Student: The target is a DUF4258 domain-containing protein from Thermoproteota: MVVLSPLYSLHVSKHARERMEERRVSLDEVIEALEDPVQIVYDEENDVYLALGSNEIAVVYAARGRVVEIVTVLRRQEYEALVGRLQGRRYKVVY

The starting design is an 89-residue minibinder: QSLKELILDFADELAGEDPEVIRQIRNIAIYGQKMPAFIKVMLVAKLVRELSPEAQRKFRRFKRKFRAYLRAFAAAAAAGESPEAAAAQ

The two are predicted to dock like this:
Amino acid sequence: MVVLSPLYSLHVSKHARERMEERRVSLDEVIEALEDPVQIVYDEENDVYLALGSNEIAVVYAARGRVVEIVTVLRRQEYEALVGRLQGRRYKVVY
Amino acid sequence: QSLKELILDFADELAGEDPEVIRQIRNIAIYGQKMPAFIKVMLVAKLVRELSPEAQRKFRRFKRKFRAYLRAFAAAAAAGESPEAAAAQ
Repeated sequence: MVVLSPLYSLHVSKHARERMEERRVSLDEVIEALEDPVQIVYDEENDVYLALGSNEIAVVYAARGRVVEIVTVLRRQEYEALVGRLQGRRYKVVY
Repeated sequence: QSLKELILDFADELAGEDPEVIRQIRNIAIYGQKMPAFIKVMLVAKLVRELSPEAQRKFRRFKRKFRAYLRAFAAAAAAGESPEAAAAQ
């Protein structure tokens, strides 16, 4: 496997930092979800990826070039509810 | 050649492997276009681990093509001062 760090800039939005503090989610846990996902969907309407990690943390991120912007974090139940609402409209299964 | 095309060409070489895994590799290429290249290739690597030794040999060749792709992008950026487009894939 090829790991191309530091080919990315990982930016965490103010909103995402607030959610991480509320849920006691560390930056390391966000990185773990990005590197070891069990599911990734793409929300075409909002142009974001939703990645559920094996650690049961979900990360919503936008990607532009080499920049990954973390938009928010969710627990698995919140992720499942959100994806359920997207079902059948504008989401695509990536992984 | 774009990374999307590289991944799809790799998936085409996997005839005879588990079709669900091949479909997942194709989905990464098609629906993950804006993902960082490193993340896409890491996901393909995870999927290939479940496949035959022949598929794993083909993936090693794909990785060499991917490294060549990355070198071409780096060279173009350094020389061209222009293609922003590469970063926006």

How does it sit?

Tutor: Every structure and binding outcome here is computed, not measured. In binder helix 2, N27 touches target V94 and Y31 touches target K92. Binder Y31 and K34 make backbone hydrogen bonds to target Y49. In the binder loop after that helix, K34 and M35 lie against target Y49, K34 forms a salt bridge with target D47, and P36 meets target Y8 and V68. In helix 3, M42 touches target E35, L43 target P37 and Y95, and L47 target Y95, while K46 pairs with target D36. Each mutation is made in the best binder so far, the template.

Student: What does Y31E+A45W do?

Tutor: Y31 contacts target Y49 and K92, while A45 in helix 3 has no stable partner. Predicted affinity decreases sharply, and the binder cannot be placed reliably. Losing the aromatic ring or adding a bulky tryptophan could be responsible.

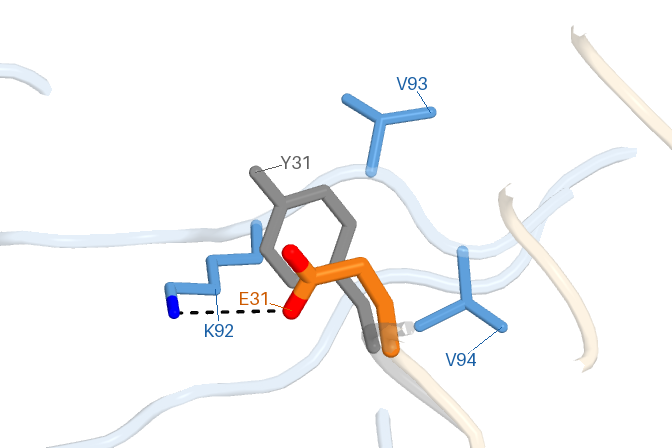
Y31E near target K92, V93 and V94, with the old side chain gray, the new one orange and target residues blue. Throughout, dashed lines are the polar contacts of just the one model drawn; some don't hold up in repeat predictions, and the text doesn't count them.

Student: And M35V+K46V?

Tutor: M35 rests on target Y49, and K46 pairs with target D36. The design scores far below the template, with no dependable pose. Valine has neither methionine's reach nor lysine's charge, and either loss may matter.

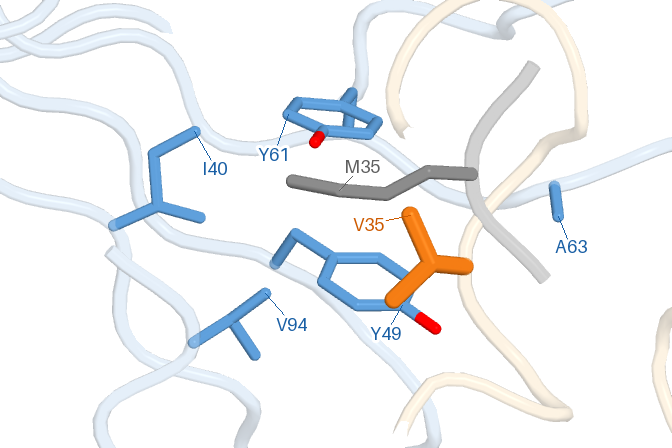
M35V near target I40, Y49 and Y61.

Student: What about M35W alone, at that contact with target Y49?

Tutor: It is computed to be strongly unfavorable, and the binding mode becomes uncertain. A rigid indole probably cannot fit where flexible methionine does.

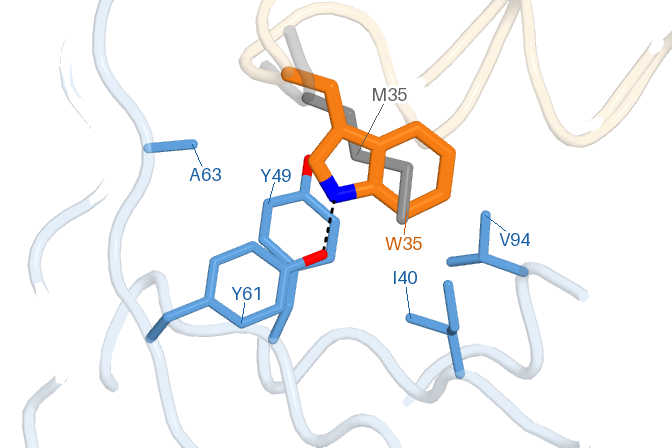
M35W near target I40, Y49 and Y61.

Student: How does A77E fare?

Tutor: A77, in helix 4, makes no lasting target contact. Predicted affinity increases, and this becomes the template. The glutamate has no steady partner in this design either, so the contacts don't explain the gain.

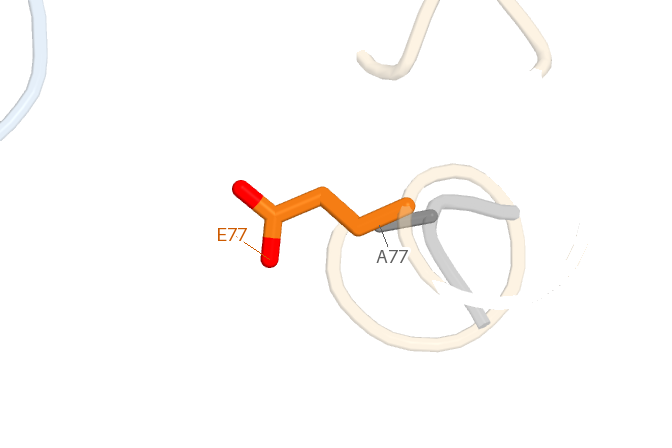
A77E, with no target residue near enough to draw.

Student: What happens with F38E+L70M?

Tutor: F38 in helix 3 touches target L7, while L70 in helix 4 has no regular contact. The design is predicted to bind better, and both mutations are kept. E38 still touches target L7 and M70 gains nothing, leaving the cause, and each mutation's share, unclear.

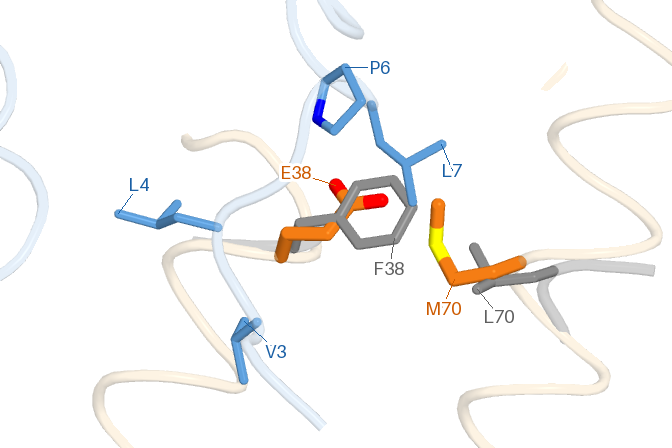
F38E+L70M, with target V3, L4, P6 and L7.

Student: And E38V+E84S?

Tutor: E38 lies against target L7, and E84 in helix 5 has no stable partner. The design scores level with the template, which stays. V38 keeps the contact, though binder L43 loses target I40. Position 38 seems tolerant in this setting.

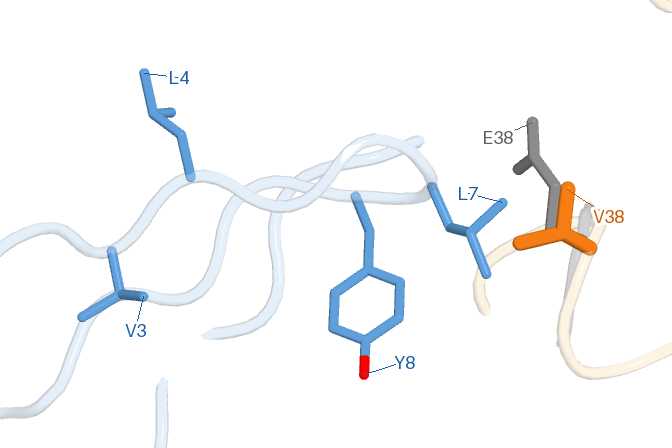
E38V near target V3, L4, L7 and Y8.

Student: What does M42K+L43K do?

Tutor: M42 touches target E35, and L43 sits against target P37, I40 and Y95. Predicted affinity decreases steeply, and no reliable pose emerges. A charge in leucine's hydrophobic patch is probably costly, although M42K may contribute.

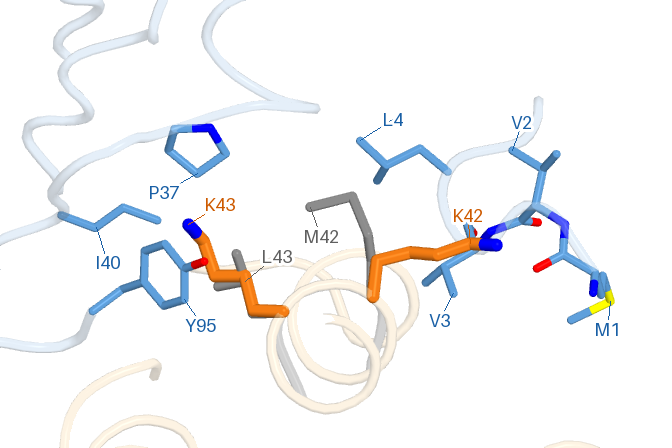
M42K+L43K, overlaid on the template's pose, near target P37, I40 and Y95.

Student: How about N27Q+M42D?

Tutor: N27 meets target V94, and M42 meets target E35. This is predicted to bind much worse, with its placement unresolved. Aspartate may be repelled by target E35, but its effect cannot be separated from that of N27Q.

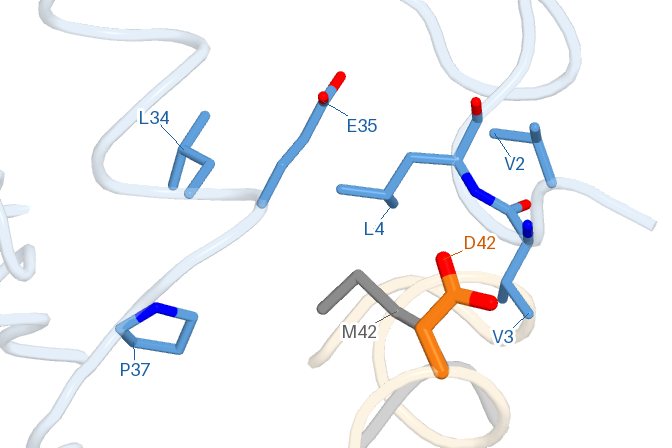
M42D, overlaid on the template's pose, near target L34, E35 and P37.

Student: And K34I+K46S?

Tutor: K34 contacts target Y49 and pairs with target D47, while K46 pairs with target D36. The design scores far below the template and has no trustworthy pose. Neither replacement can form a salt bridge, which is the likely cost.

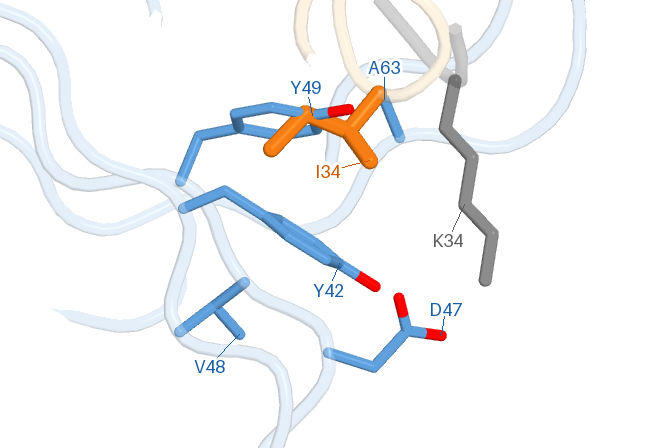
K34I, overlaid on the template's pose, near target Y42, D47 and Y49.

Student: What comes of A37P+K58R?

Tutor: Neither A37, at the start of helix 3, nor K58, in helix 4, steadily touches the target. The pair is computed to be favorable and joins the template. Binder P37 now rests on target R66. Elsewhere, binder I39 reaches target L7, F73 meets target G65, and E84 hydrogen-bonds to that glycine's backbone. Proline may stiffen the entry to the helix and settle the binder against this target loop, though K58R could share the credit.

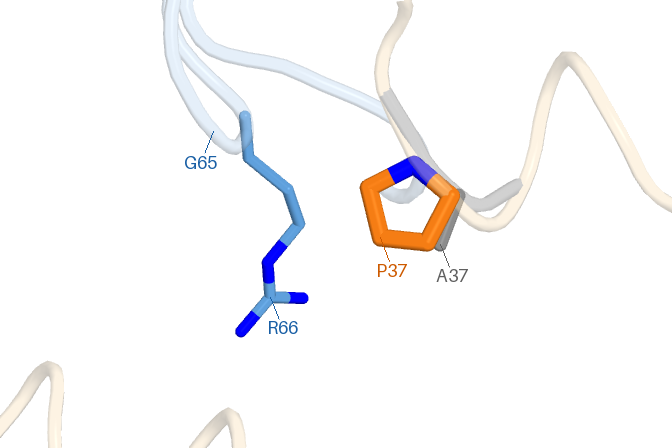
A37P near target G65 and R66.

Student: What about Y31F?

Tutor: Y31 now lies against target K92 and V94, with its backbone hydrogen bond to target Y49. Predicted affinity is essentially unchanged, so the template stays. F31 keeps that bond and target K92 but loses V94, and binder P37 leaves target R66. The hydroxyl appears dispensable.

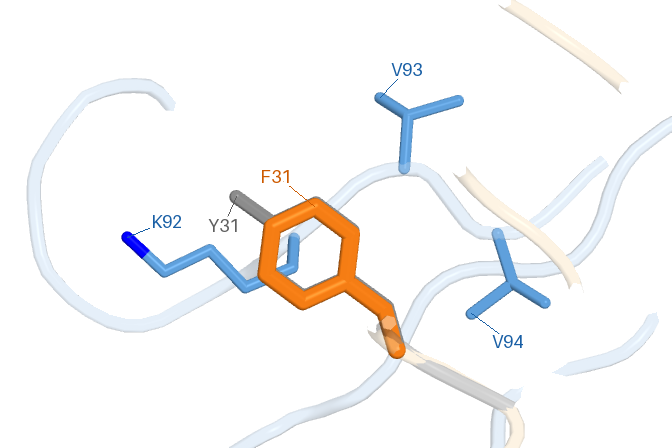
Y31F near target K92, V93 and V94.

Student: How does M35I+E84T do?

Tutor: M35 touches target Y49, and E84 bonds to the backbone of target G65. The design is predicted to bind worse. I35 touches target I40 as well as Y49, and binder K46 gains a bond to the backbone of target E35. However, T84 has no partner, and binder P37, I39 and L43 lose target R66, L7 and I40, respectively. Isoleucine's branching may shift the loop, or the lost bond at 84 may matter.

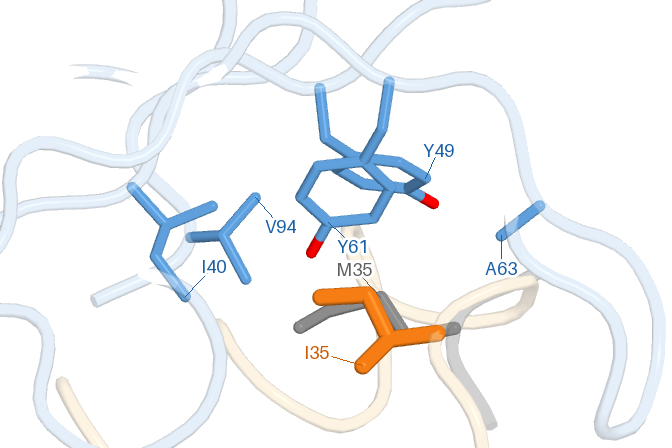
M35I near target I40, Y49 and Y61.

Student: And N27F+E38I?

Tutor: N27 touches target V94. E38 touches target L7 and, in this template, forms a salt bridge with target R66. Predicted affinity decreases greatly. The new residues still meet target V94 and L7, but the bridge is gone. Binder P37 and I39 lose target R66 and L7, while I28 and M35 gain target Y95 and I40. Bulk at 27, the change at 38, or both may be responsible.

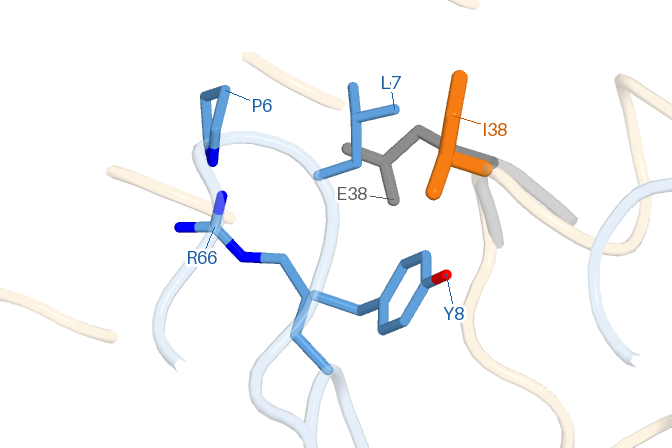
E38I near target P6, L7, Y8 and R66.

Student: What does I28W do?

Tutor: I28, in helix 2, shares a backbone-to-backbone hydrogen bond with target V94. The mutation is computed to be very unfavorable. Tryptophan spreads over target I40, V94 and Y95, and binder N27 gains hydrogen bonds to the target backbone. Yet the original bond disappears, and binder P37, I39 and L43 lose contacts. The large ring probably pushes the binder out of its fit.

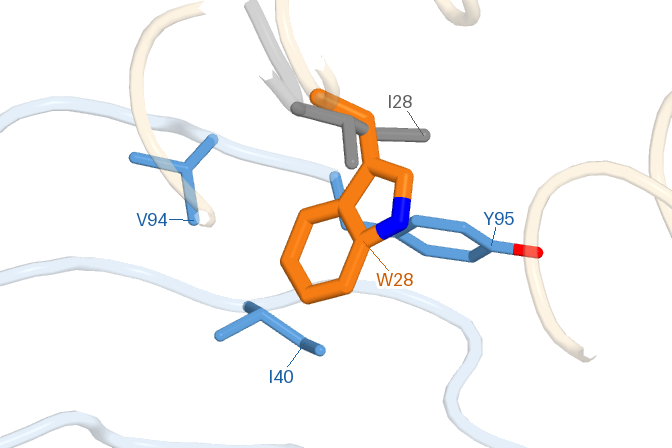
I28W near target I40, V94 and Y95.

Student: How about E38L+A74Y?

Tutor: E38 contacts target L7 and R66, and A74 in helix 4 only grazes that arginine. The design scores about the same as the template and is not kept. L38 retains target L7 without the salt bridge, and Y74 settles on target R66 as binder P37 leaves it. Either tyrosine compensates or the bridge contributes little.

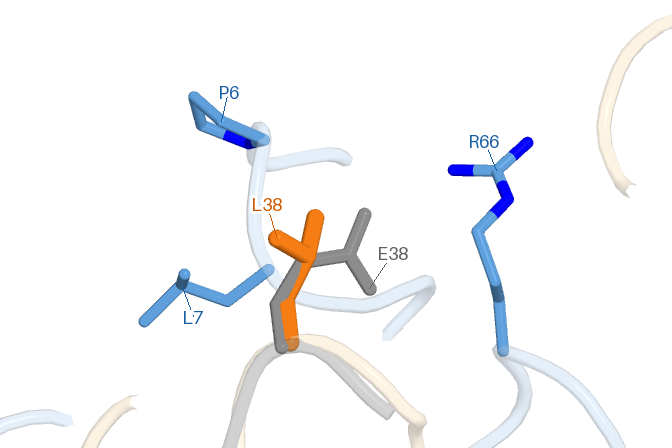
E38L near target P6, L7 and R66.

Student: And Y31Q, where the tyrosine contacts target Y49, K92 and V94?

Tutor: It is predicted to bind far worse. Glutamine keeps those contacts and adds target V93, while binder M35 gains target I40 and V94, and I39 loses target L7. The contacts alone hardly explain this. Since phenylalanine is tolerated, the broad aromatic surface is probably what matters.

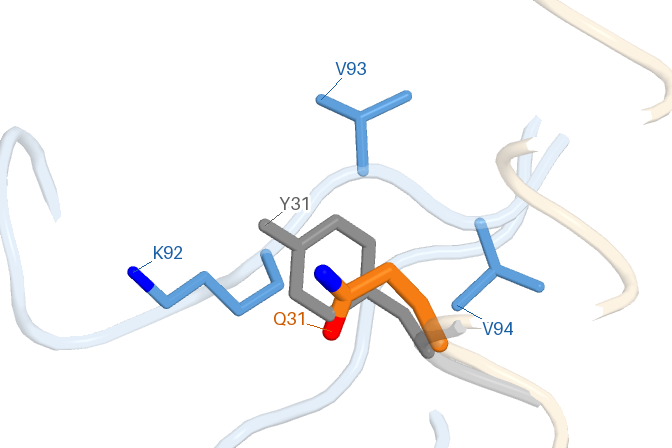
Y31Q near target K92, V93 and V94.

Student: What happens with K34V?

Tutor: K34 lies along target Y49 and D47, forming a salt bridge with the latter. The design scores far below the template. Valine keeps the packing and backbone bond with target Y49 but loses D47, and neighboring contacts rearrange. This single mutation suggests that lysine's charge and reach are important.

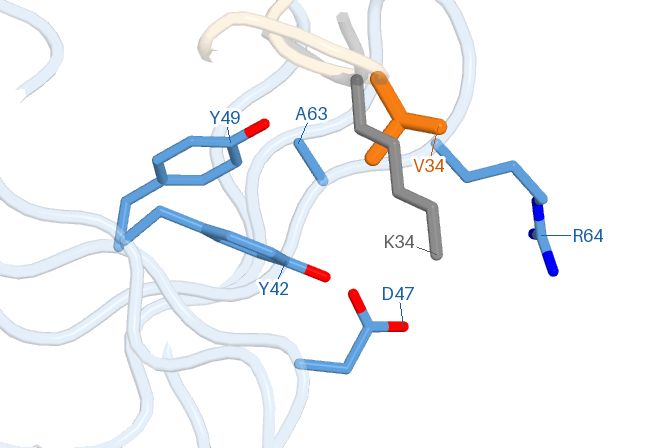
K34V near target Y42, D47 and Y49.

Student: And K46E, at the salt bridge with target D36?

Tutor: Predicted affinity decreases sharply, and the binder has no convincing placement. Reversing the charge beside target E35 and D36 probably turns attraction into repulsion.

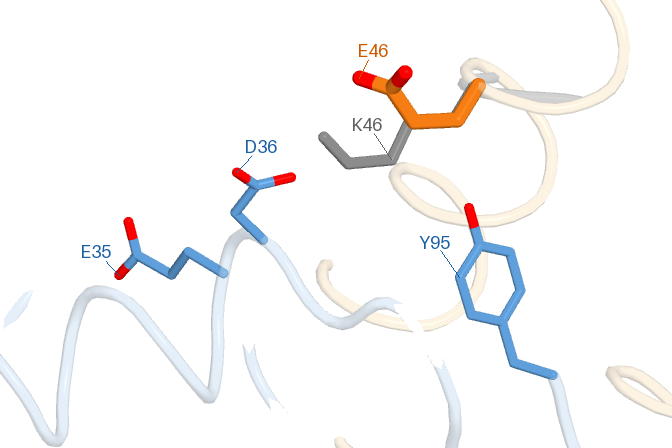
K46E, overlaid on the template's pose, near target E35, D36 and Y95.

Student: Which design is best overall?

Tutor: The one carrying A37P+F38E+K58R+L70M+A77E, which is predicted to bind far better than the start: QSLKELILDFADELAGEDPEVIRQIRNIAIYGQKMPPEIKVMLVAKLVRELSPEAQRRFRRFKRKFRAYMRAFAAAEAAGESPEAAAAQ

Its interface is modelled with confidence and retains the starting contacts. Target R66 now forms salt bridges with binder E38 and E77 and is surrounded by binder P36, P37, M70 and F73. That may help explain the earlier gains, although those bridges are not seen when the glutamates first enter.

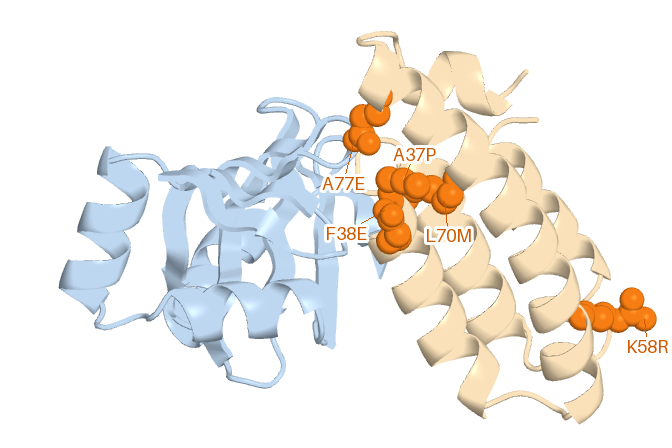
The final complex, with the target pale blue, the binder pale orange and side chains that differ from the start as orange spheres.

Student: So what does this target want from a binder?

Tutor: The predictions favor lysines at binder positions 34 and 46, facing target D47 and D36, an aromatic ring at 31 against target K92, and flexible methionine at 35 against target Y49. They also favor keeping binder M42 and L43 nonpolar, though that evidence comes from paired mutations. Around target R66, they favor glutamate at 77 and, less certainly, proline at 37, while 38 accepts some nonpolar replacements.

They disfavor tryptophan at 28 or 35, glutamine at 31, valine at 34 and negative charge at 46. Extra contacts alone are a poor guide: the designs with higher predicted affinity leave the central charged and hydrophobic residues intact and change the positions around them.